Client: What surface of the target does this antibody cover?

Consultant: A mostly helical patch of an acyl carrier protein from unclassified Spirochaetota, where acidic side chains surround exposed hydrophobic ones. All structures and outcomes here are computed, not measured.

Client: The target sequence is: MFMNEIKARVKRIIANQLEVEEDMLSDDATLFKDLGADSIDTVELVIAFEVEFDIEIPEEEAEKLYSLKDIYSYVNSRIAGK

The starting Fv, numbered sequentially along each chain, is: VH: QVQLQESGPGLVKPSETLSLTCTVSGGSIRDSKYLWGWIRQPPGKGLEWIGSILGGRTVGYNPSLKSRVTISVDTSKNQFSLKMNSMTAADTAVYYCARADIIHRRQLRRRSVIIIAYWGQGTLVTVSS VL: QSALTQPPSVSGAPGQRVAISCTGSSANIGGGYGVHWYQQLPRTAPKLLIYGDSERASGVPDRFSGSQSGTSASLVITGLQPEDEADYFCQSLDNDLRLGVFGTGTKVTVL

Predicted complex (target, then binder):
């Protein structure tokens, strides 16, 4: 799976969950500070990423996913390791 | 309508392990919109959250109970379970399983809330010799 | 220790007004996580009355109302009726949304 496809799927999930426009989803955008996610949102997003990409995200790894680029890198590394 | 039913022993000896199961009907425990949790109430006392599952993923435990508590899921039977080790008389309580609903309030610029909309009937667990 | 504080009991005659306080901290009620209220009749499971500080659950009469200010919340019952005799619990999340915190409970007695 190519990185641009990972980004497109991640952006769609975040935009739907947080009810934001995709043009707000720069690589440096942070879930809490920039996009207004709360703690429940982040748990729901982690579950959505697990389902979308068929991966498991341990809690200690999930806690490190602050920005869009963090998510892209993590998902890419987990898919590549398959 | 979703329904929840606790099952398990009503009597546990001190130092032994409690095992309870919640059977869910009218809904799926994999539903990522809902938390499925365990709550207890000592006789004549208040309610205490034990732990929960969201979308089949175990999320959180009461810190005071974390070392003794495991919550597990059997999606094929639409059940979730509570295991609590090293039971003492202080653990005597009515145990409830429950569904909690998440309400997002971002249109009001307020944080999400979690409400407990559906409760099982409760099962009394007594810890006694 | 992390429970929200409620008075152990309040009482009133039919038709009167009673209020139940729920006191927390900046980590829960004061953090904007919403306060919920549950009614528990004897030997039954709790039932949701009020959520998000002041929203009535479906089917709950308007004589039940909730409010929040600072680190405290209040449930008010006006026009007290015999069937309102029950235990009442407040609830709020703390900053760790995976764990809710409940109040110590208040018994309402109708005289």
């Amino acid at each position: 799976m190519f990185m641009n496809e990972i980004k497109a799927r991640v952006k769609r999930i975040i935009a739907n969950q947080l009810e934001v426009e995709e043009d707000m989803l720069s690589d440096d955008a942070t879930l809490f500070k920039d996009l207004g996610a709360d703690s429940i949102d982040t748990v729901e997003l982690v579950i959505a990423f697990e389902v979308e990409f068929d991966i498991e995200i341990p809690e200690e790894e999930a806690e490190k996913l602050y920005s869009l680029k963090d998510i892209y890198s993590y998902v890419n590394s987990r898919i590549a390791g398959k | 309508q979703v329904q929840l039913q606790e099952s398990g022993p009503g009597l546990v000896k001190p130092s032994e392990t409690l095992s309870l199961t919640c059977t869910v009907s009218g809904g799926s425990i994999r539903d990522s919109k809902y938390l499925w949790g365990w709550i207890r109430q000592p006789p004549g006392k208040g309610l205490e959250w034990i732990g929960s599952i969201l979308g089949g993923r175990t999320v959180g435990y009461n810190p005071s109970l974390k070392s003794r508590v495991t919550i597990s899921v059997d999606t094929s039977k639409n059940q979730f379970s509570l295991k609590m080790n090293s039971m003492t008389a202080a653990d005597t309580a009515v145990y409830y399983c429950a569904r909690a609903d998440i309400i997002h309030r971002r249109q009001l610029r307020r944080r999400s809330v979690i409400i407990i909309a559906y409760w099982g009937q409760g099962t009394l667990v007594t810890v006694s010799s | 220790q992390s429970a929200l504080t409620q008075p152990p009991s309040v009482s009133g005659a039919p038709g009167q007004r009673v209020a139940i306080s729920c006191t927390g901290s900046s980590a829960n009620i004061g953090g904007g996580y919403g306060v919920h209220w549950y009614q528990q009749l004897p030997r039954t499971a709790p039932k949701l009355l009020i959520y998000g500080d002041s929203e009535r659950a479906s089917g709950v009469p308007d004589r039940f109302s909730g409010s929040q200010s600072g680190t405290s919340a209040s449930l008010v019952i006006t026009g007290l009726q015999p069937e309102d005799e029950a235990d009442y619990f407040c609830q709020s999340l703390d900053n760790d949304l995976r764990l809710g915190v409940f109040g110590t409970g208040t018994k309402v007695t109708v005289l």

What does heavy H104R/I114N do?

Consultant: Heavy H104 hydrogen-bonds to target D41 and E44, and heavy I114 rests against target I40. The pair is predicted to impair binding severely. No reliable pose emerges, and the two effects cannot be separated.

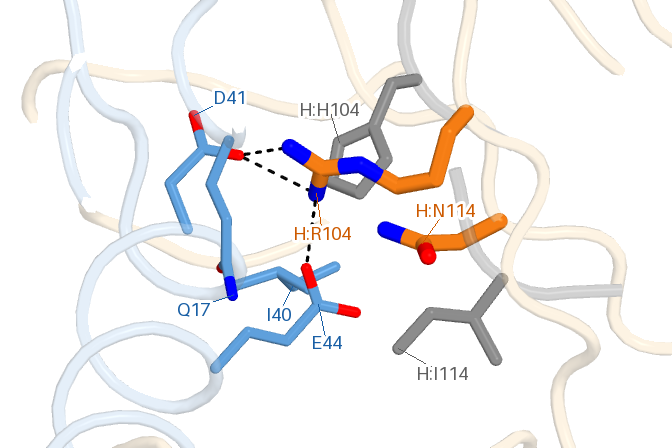
Heavy H104R/I114N near target Q17, I40, D41 and E44, with old side chains gray, new ones orange and target residues blue. Here and below, any dashes link polar atoms that lie close in one sampled model; the text goes by what most predictions agree on, which may be fewer bonds.

Client: And heavy I102V/R106H?

Consultant: Heavy I102 touches target I40. Heavy R106 forms a salt bridge with target D41, hydrogen-bonds to the Q17 backbone and lies against L18 and E19. This is predicted to be very damaging, leaving the pose uncertain. Histidine may lack arginine's reach and charge, though valine could also lose packing.

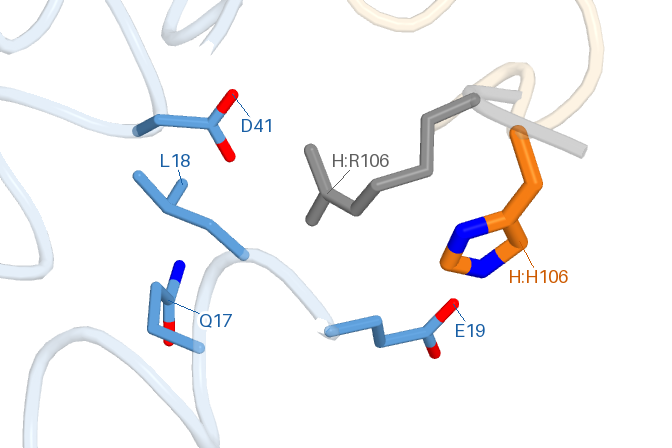
Heavy R106H with target Q17, L18, E19 and D41.

Client: What about heavy H104L/R106V?

Consultant: Both original residues engage target D41. Binding is predicted to be greatly impaired, with no dependable pose. Hydrocarbon side chains probably cannot satisfy this acidic spot.

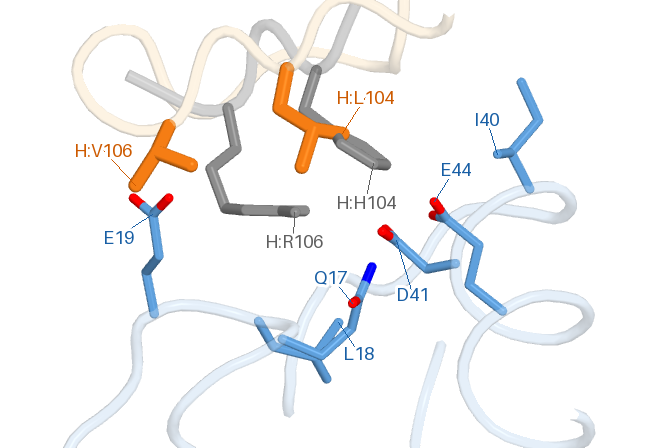
Heavy H104L/R106V laid onto the parent's pose, with target residues including E19, D41 and E44.

Client: How does heavy R57S/R111M/S112N fare?

Consultant: Heavy R57 covers target I47, pairs with E50 and hydrogen-bonds to the I57 backbone. Heavy R111 grazes target D38, while heavy S112 hydrogen-bonds to that aspartate and touches target I40. The combination is predicted to be highly damaging. The antibody cannot be placed confidently, perhaps partly because two positive charges are gone.

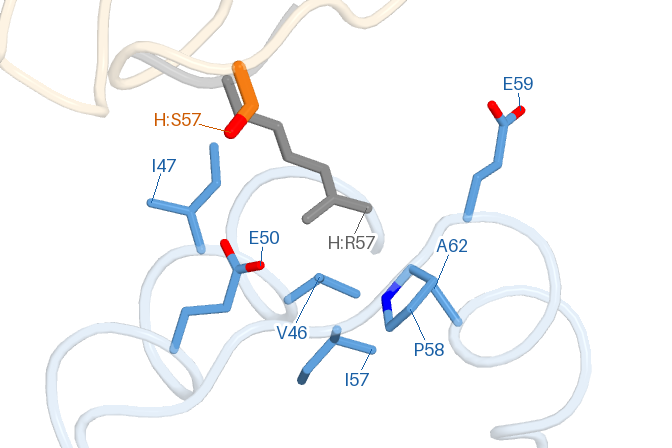
Heavy R57S laid onto the parent's pose, near target I47, E50, I57 and E59.

Client: And heavy I114N alone?

Consultant: Replacing this partner of target I40 is predicted to impair binding. Asparagine only brushes I40, suggesting lost hydrophobic packing, and the pose shifts. Heavy L54 leaves target I47, while heavy R57 reaches target V43 and light R98 meets target S39.

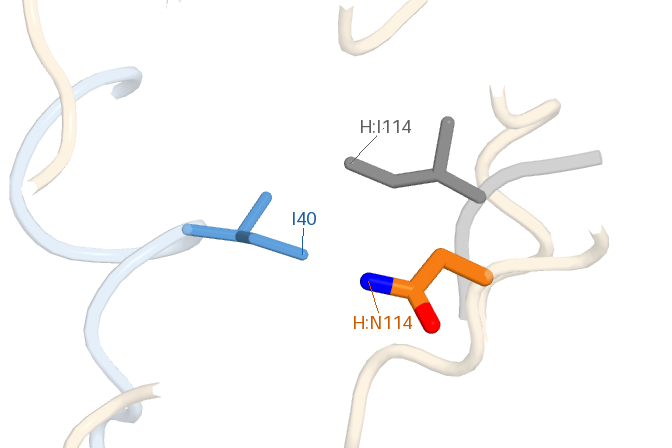
Heavy I114N beside target I40.

Client: What happens with heavy L54Q?

Consultant: The leucine sits against target I47. This single change is predicted to impair binding severely, and no trustworthy pose remains. A polar amide probably suits the hydrophobic patch poorly.

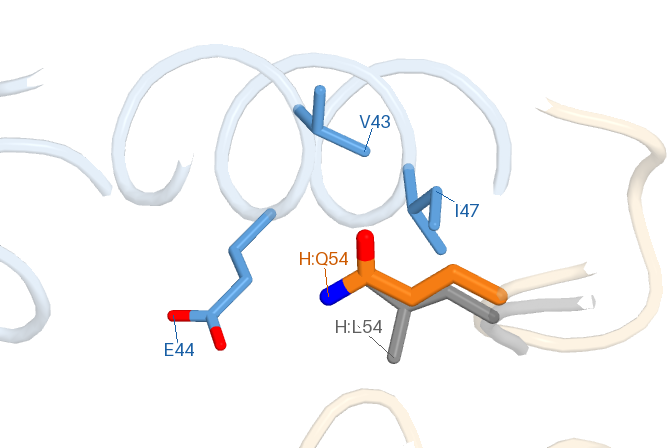
Heavy L54Q with target V43, E44 and I47.

Client: How about heavy R106I with light N95L?

Consultant: Heavy R106 spans target Q17, L18, E19 and D41, whereas light N95 has no stable contact. The design is predicted to be very damaging and gives no clear pose. Losing the arginine is a plausible cause, but no design isolates it.

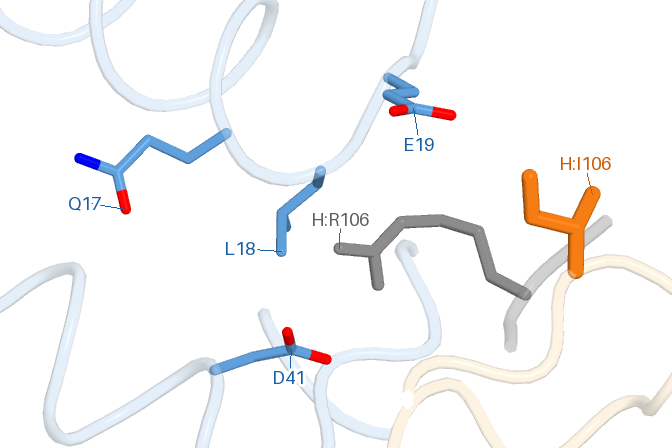
Heavy R106I with target Q17, L18, E19 and D41.

Client: And light L97D?

Consultant: The leucine makes no lasting contact, and the change is predicted to be tolerated, with binding about level. Aspartate also stays clear, which may explain this, although heavy R106 loses touch with target E19. The starting design remains the parent sequence.

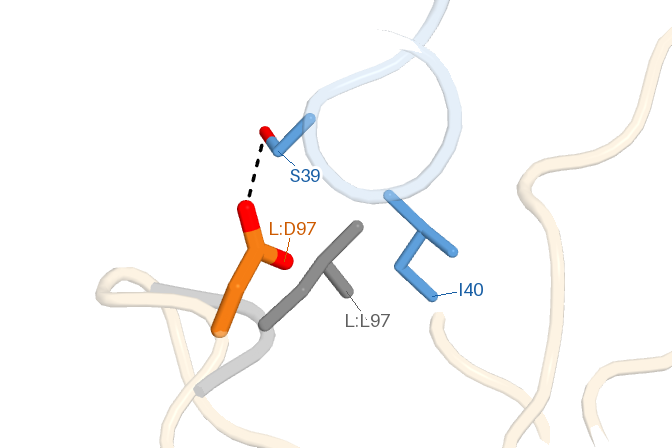
Light L97D with target S39 and I40.

Client: What of heavy L54E with light R98Y?

Consultant: Heavy L54 contacts target I47, and light R98 lies against target V43 while pairing with E59. Together they are predicted to impair binding greatly, with no reliable pose. Adding an acid and removing a base probably both disagree with this acidic target.

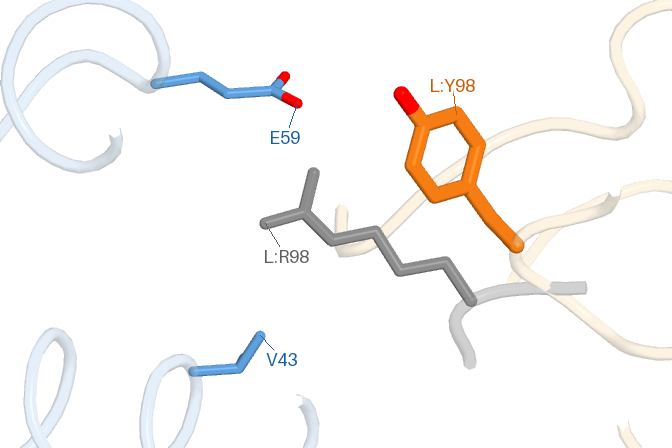
Light R98Y laid onto the parent's pose, with target V43 and E59.

Client: What does heavy S112L do?

Consultant: The serine hydrogen-bonds to target D38 through both backbone and side chain, and touches I40. Leucine is predicted to be severely damaging. The pose is unresolved, but a missing hydroxyl and extra bulk are likely reasons.

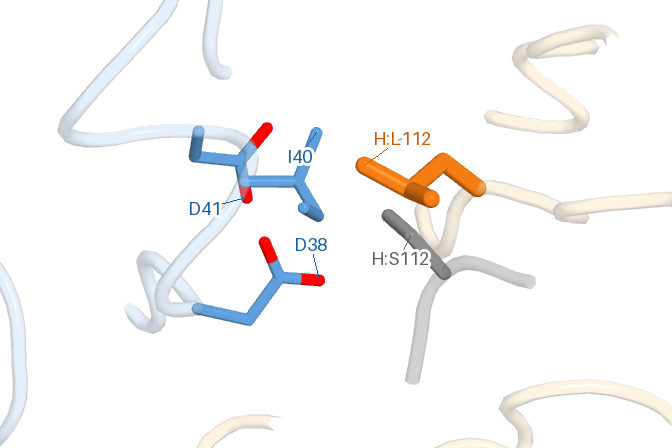
Heavy S112L with target D38, I40 and D41.

Client: And heavy V113R with light D96S?

Consultant: Neither original residue steadily touches the target. The pair is predicted to improve binding, and this becomes the parent sequence. The new residues make no steady contact either. However, heavy R110 gains a salt bridge to target D41, light Y33 meets target D38, and light N95 hydrogen-bonds to the target S39 backbone. Heavy R106 releases target Q17, L18 and E19. A more positive net charge may help, though neither change can be credited alone.

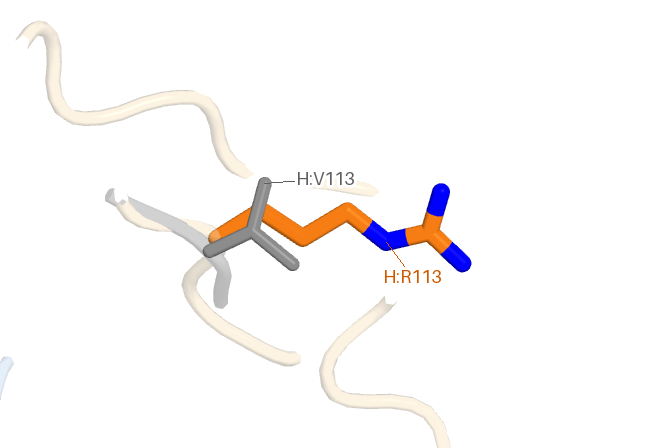
Heavy V113R, with no target residue close enough to draw.

Client: How does heavy R109E/S112L fare on that parent?

Consultant: Heavy R109 skims target F32, and heavy S112 still holds target D38 and I40. Binding is predicted to be severely impaired, with no credible pose. S112L was very damaging alone, so the charge reversal's share is unknown.

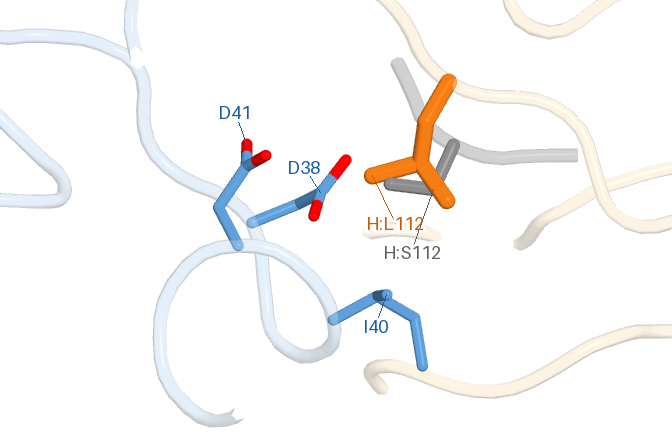
Heavy S112L beside target D38, I40 and D41.

Client: What about heavy S112E with light G34S?

Consultant: The serine has those same contacts, and the glycine has no stable ones. This is predicted to be damaging. Neither replacement holds the target, and the pose shifts. Heavy R106 returns to target L18, E19 and D41, but the recent gains at heavy R110, light Y33 and light N95 disappear. Target D38 may repel the glutamate.

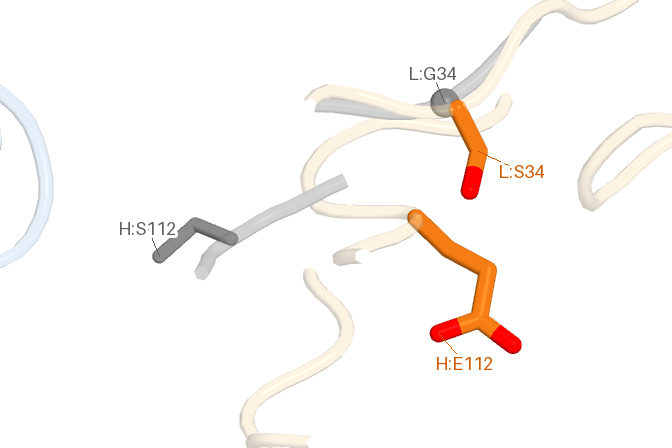
Heavy S112E and light G34S, with the old binder laid onto the new pose and no target residue close enough to draw.

Client: And heavy L54I?

Consultant: The leucine leans on target I47. Isoleucine is predicted to be advantageous and joins the parent sequence. It settles against target I40 and V43, while heavy S32 takes up target I47. Heavy R110 also reaches target L18, and heavy R57 leaves target V46. The different branching probably fits better while keeping the position hydrophobic.

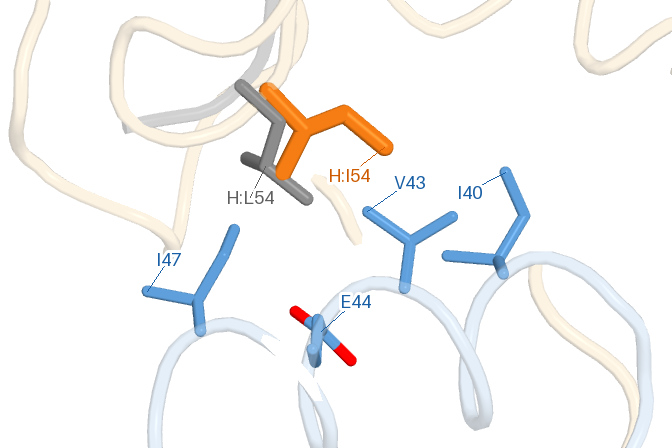
Heavy L54I with target I40, V43, E44 and I47.

Client: What happens with heavy S32R/R57I/R109N?

Consultant: Heavy S32 and R57 both touch target I47, and R57 also binds target E50, E59 and the I57 backbone. Heavy R109 now hydrogen-bonds to the backbones of target F32 and K33 and contacts G36. The changes are predicted to impair binding. Heavy R32 lies against target I47 and A48, but heavy I57 merely grazes target I47 and E50, and heavy N109 just brushes target G36. The lost salt bridges and hydrogen bonds probably outweigh the added packing.

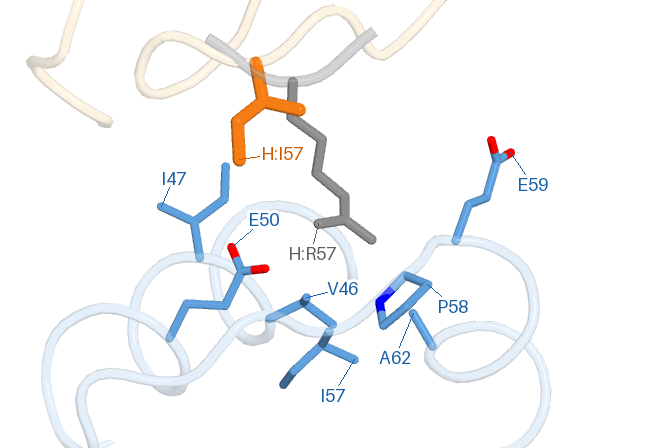
Heavy R57I near target I47, E50, I57 and E59.

Client: And heavy R111A/I114N with light R98K?

Consultant: Heavy R111 grazes target G36 and D38, and heavy I114 now has no steady contact. Light R98 touches target I40 and V43, hydrogen-bonds to the S39 backbone and pairs with E59. The combination is predicted to improve binding and is kept. Heavy A111 has no stable contact, heavy N114 brushes target I40, and light K98 rests on target S39.

The pose shifts, bringing heavy R57 onto target V43 and V46 and heavy R109 to the target L18 backbone, while heavy H104, R106 and R110 lose hydrogen bonds. These exchanges do not clearly explain the gain. I114N may cost less than before because the isoleucine had already disengaged.

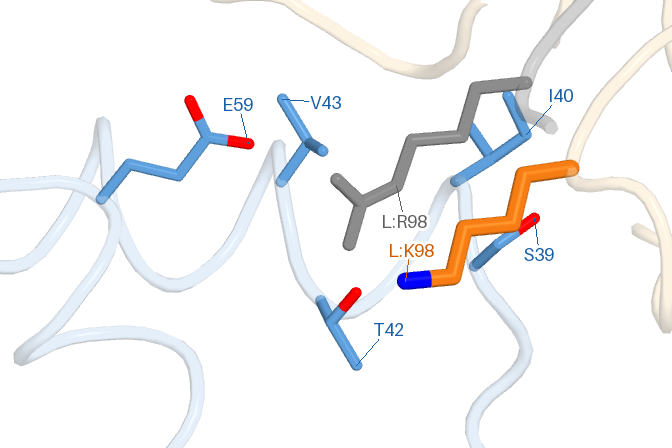
Light R98K near target S39, I40, V43 and E59.

Client: Which design is best overall?

Consultant: That one, carrying heavy L54I/R111A/V113R/I114N and light D96S/R98K. Together these are predicted to improve binding greatly over the start, with a confidently modelled interface.

Its sequence is: VH: QVQLQESGPGLVKPSETLSLTCTVSGGSIRDSKYLWGWIRQPPGKGLEWIGSIIGGRTVGYNPSLKSRVTISVDTSKNQFSLKMNSMTAADTAVYYCARADIIHRRQLRRASRNIIAYWGQGTLVTVSS VL: QSALTQPPSVSGAPGQRVAISCTGSSANIGGGYGVHWYQQLPRTAPKLLIYGDSERASGVPDRFSGSQSGTSASLVITGLQPEDEADYFCQSLDNSLKLGVFGTGTKVTVL

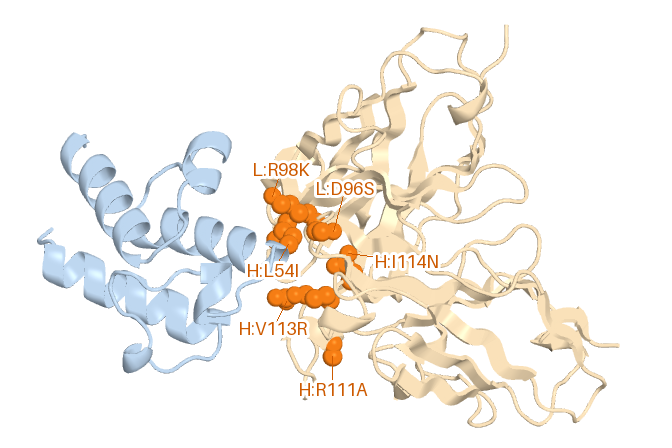
The final complex, with the target pale blue, the binder pale orange and side chains that differ from the start as orange spheres.

Client: So what does this target want from a binder?

Consultant: The predictions favor hydrophobic packing ringed by positive charge. In the center, heavy I54 and I102 cover target I40, with I54 also on target V43 and heavy S32 on target I47. Around them, heavy R57 pairs with target E50, heavy R109 with target E19 and D41, and heavy R113, engaged in the final pose, with target D38 and D41. Light Y33 and N95 add hydrogen bonds to target D38 and S39.

They also favor keeping the small serine at heavy 112, and avoiding glutamine or glutamate at heavy 54. Designs replacing heavy R57, H104, R106 or R109 all fare worse, though always alongside other changes. Contacts move as the sequence evolves, so each change is best judged against its own parent.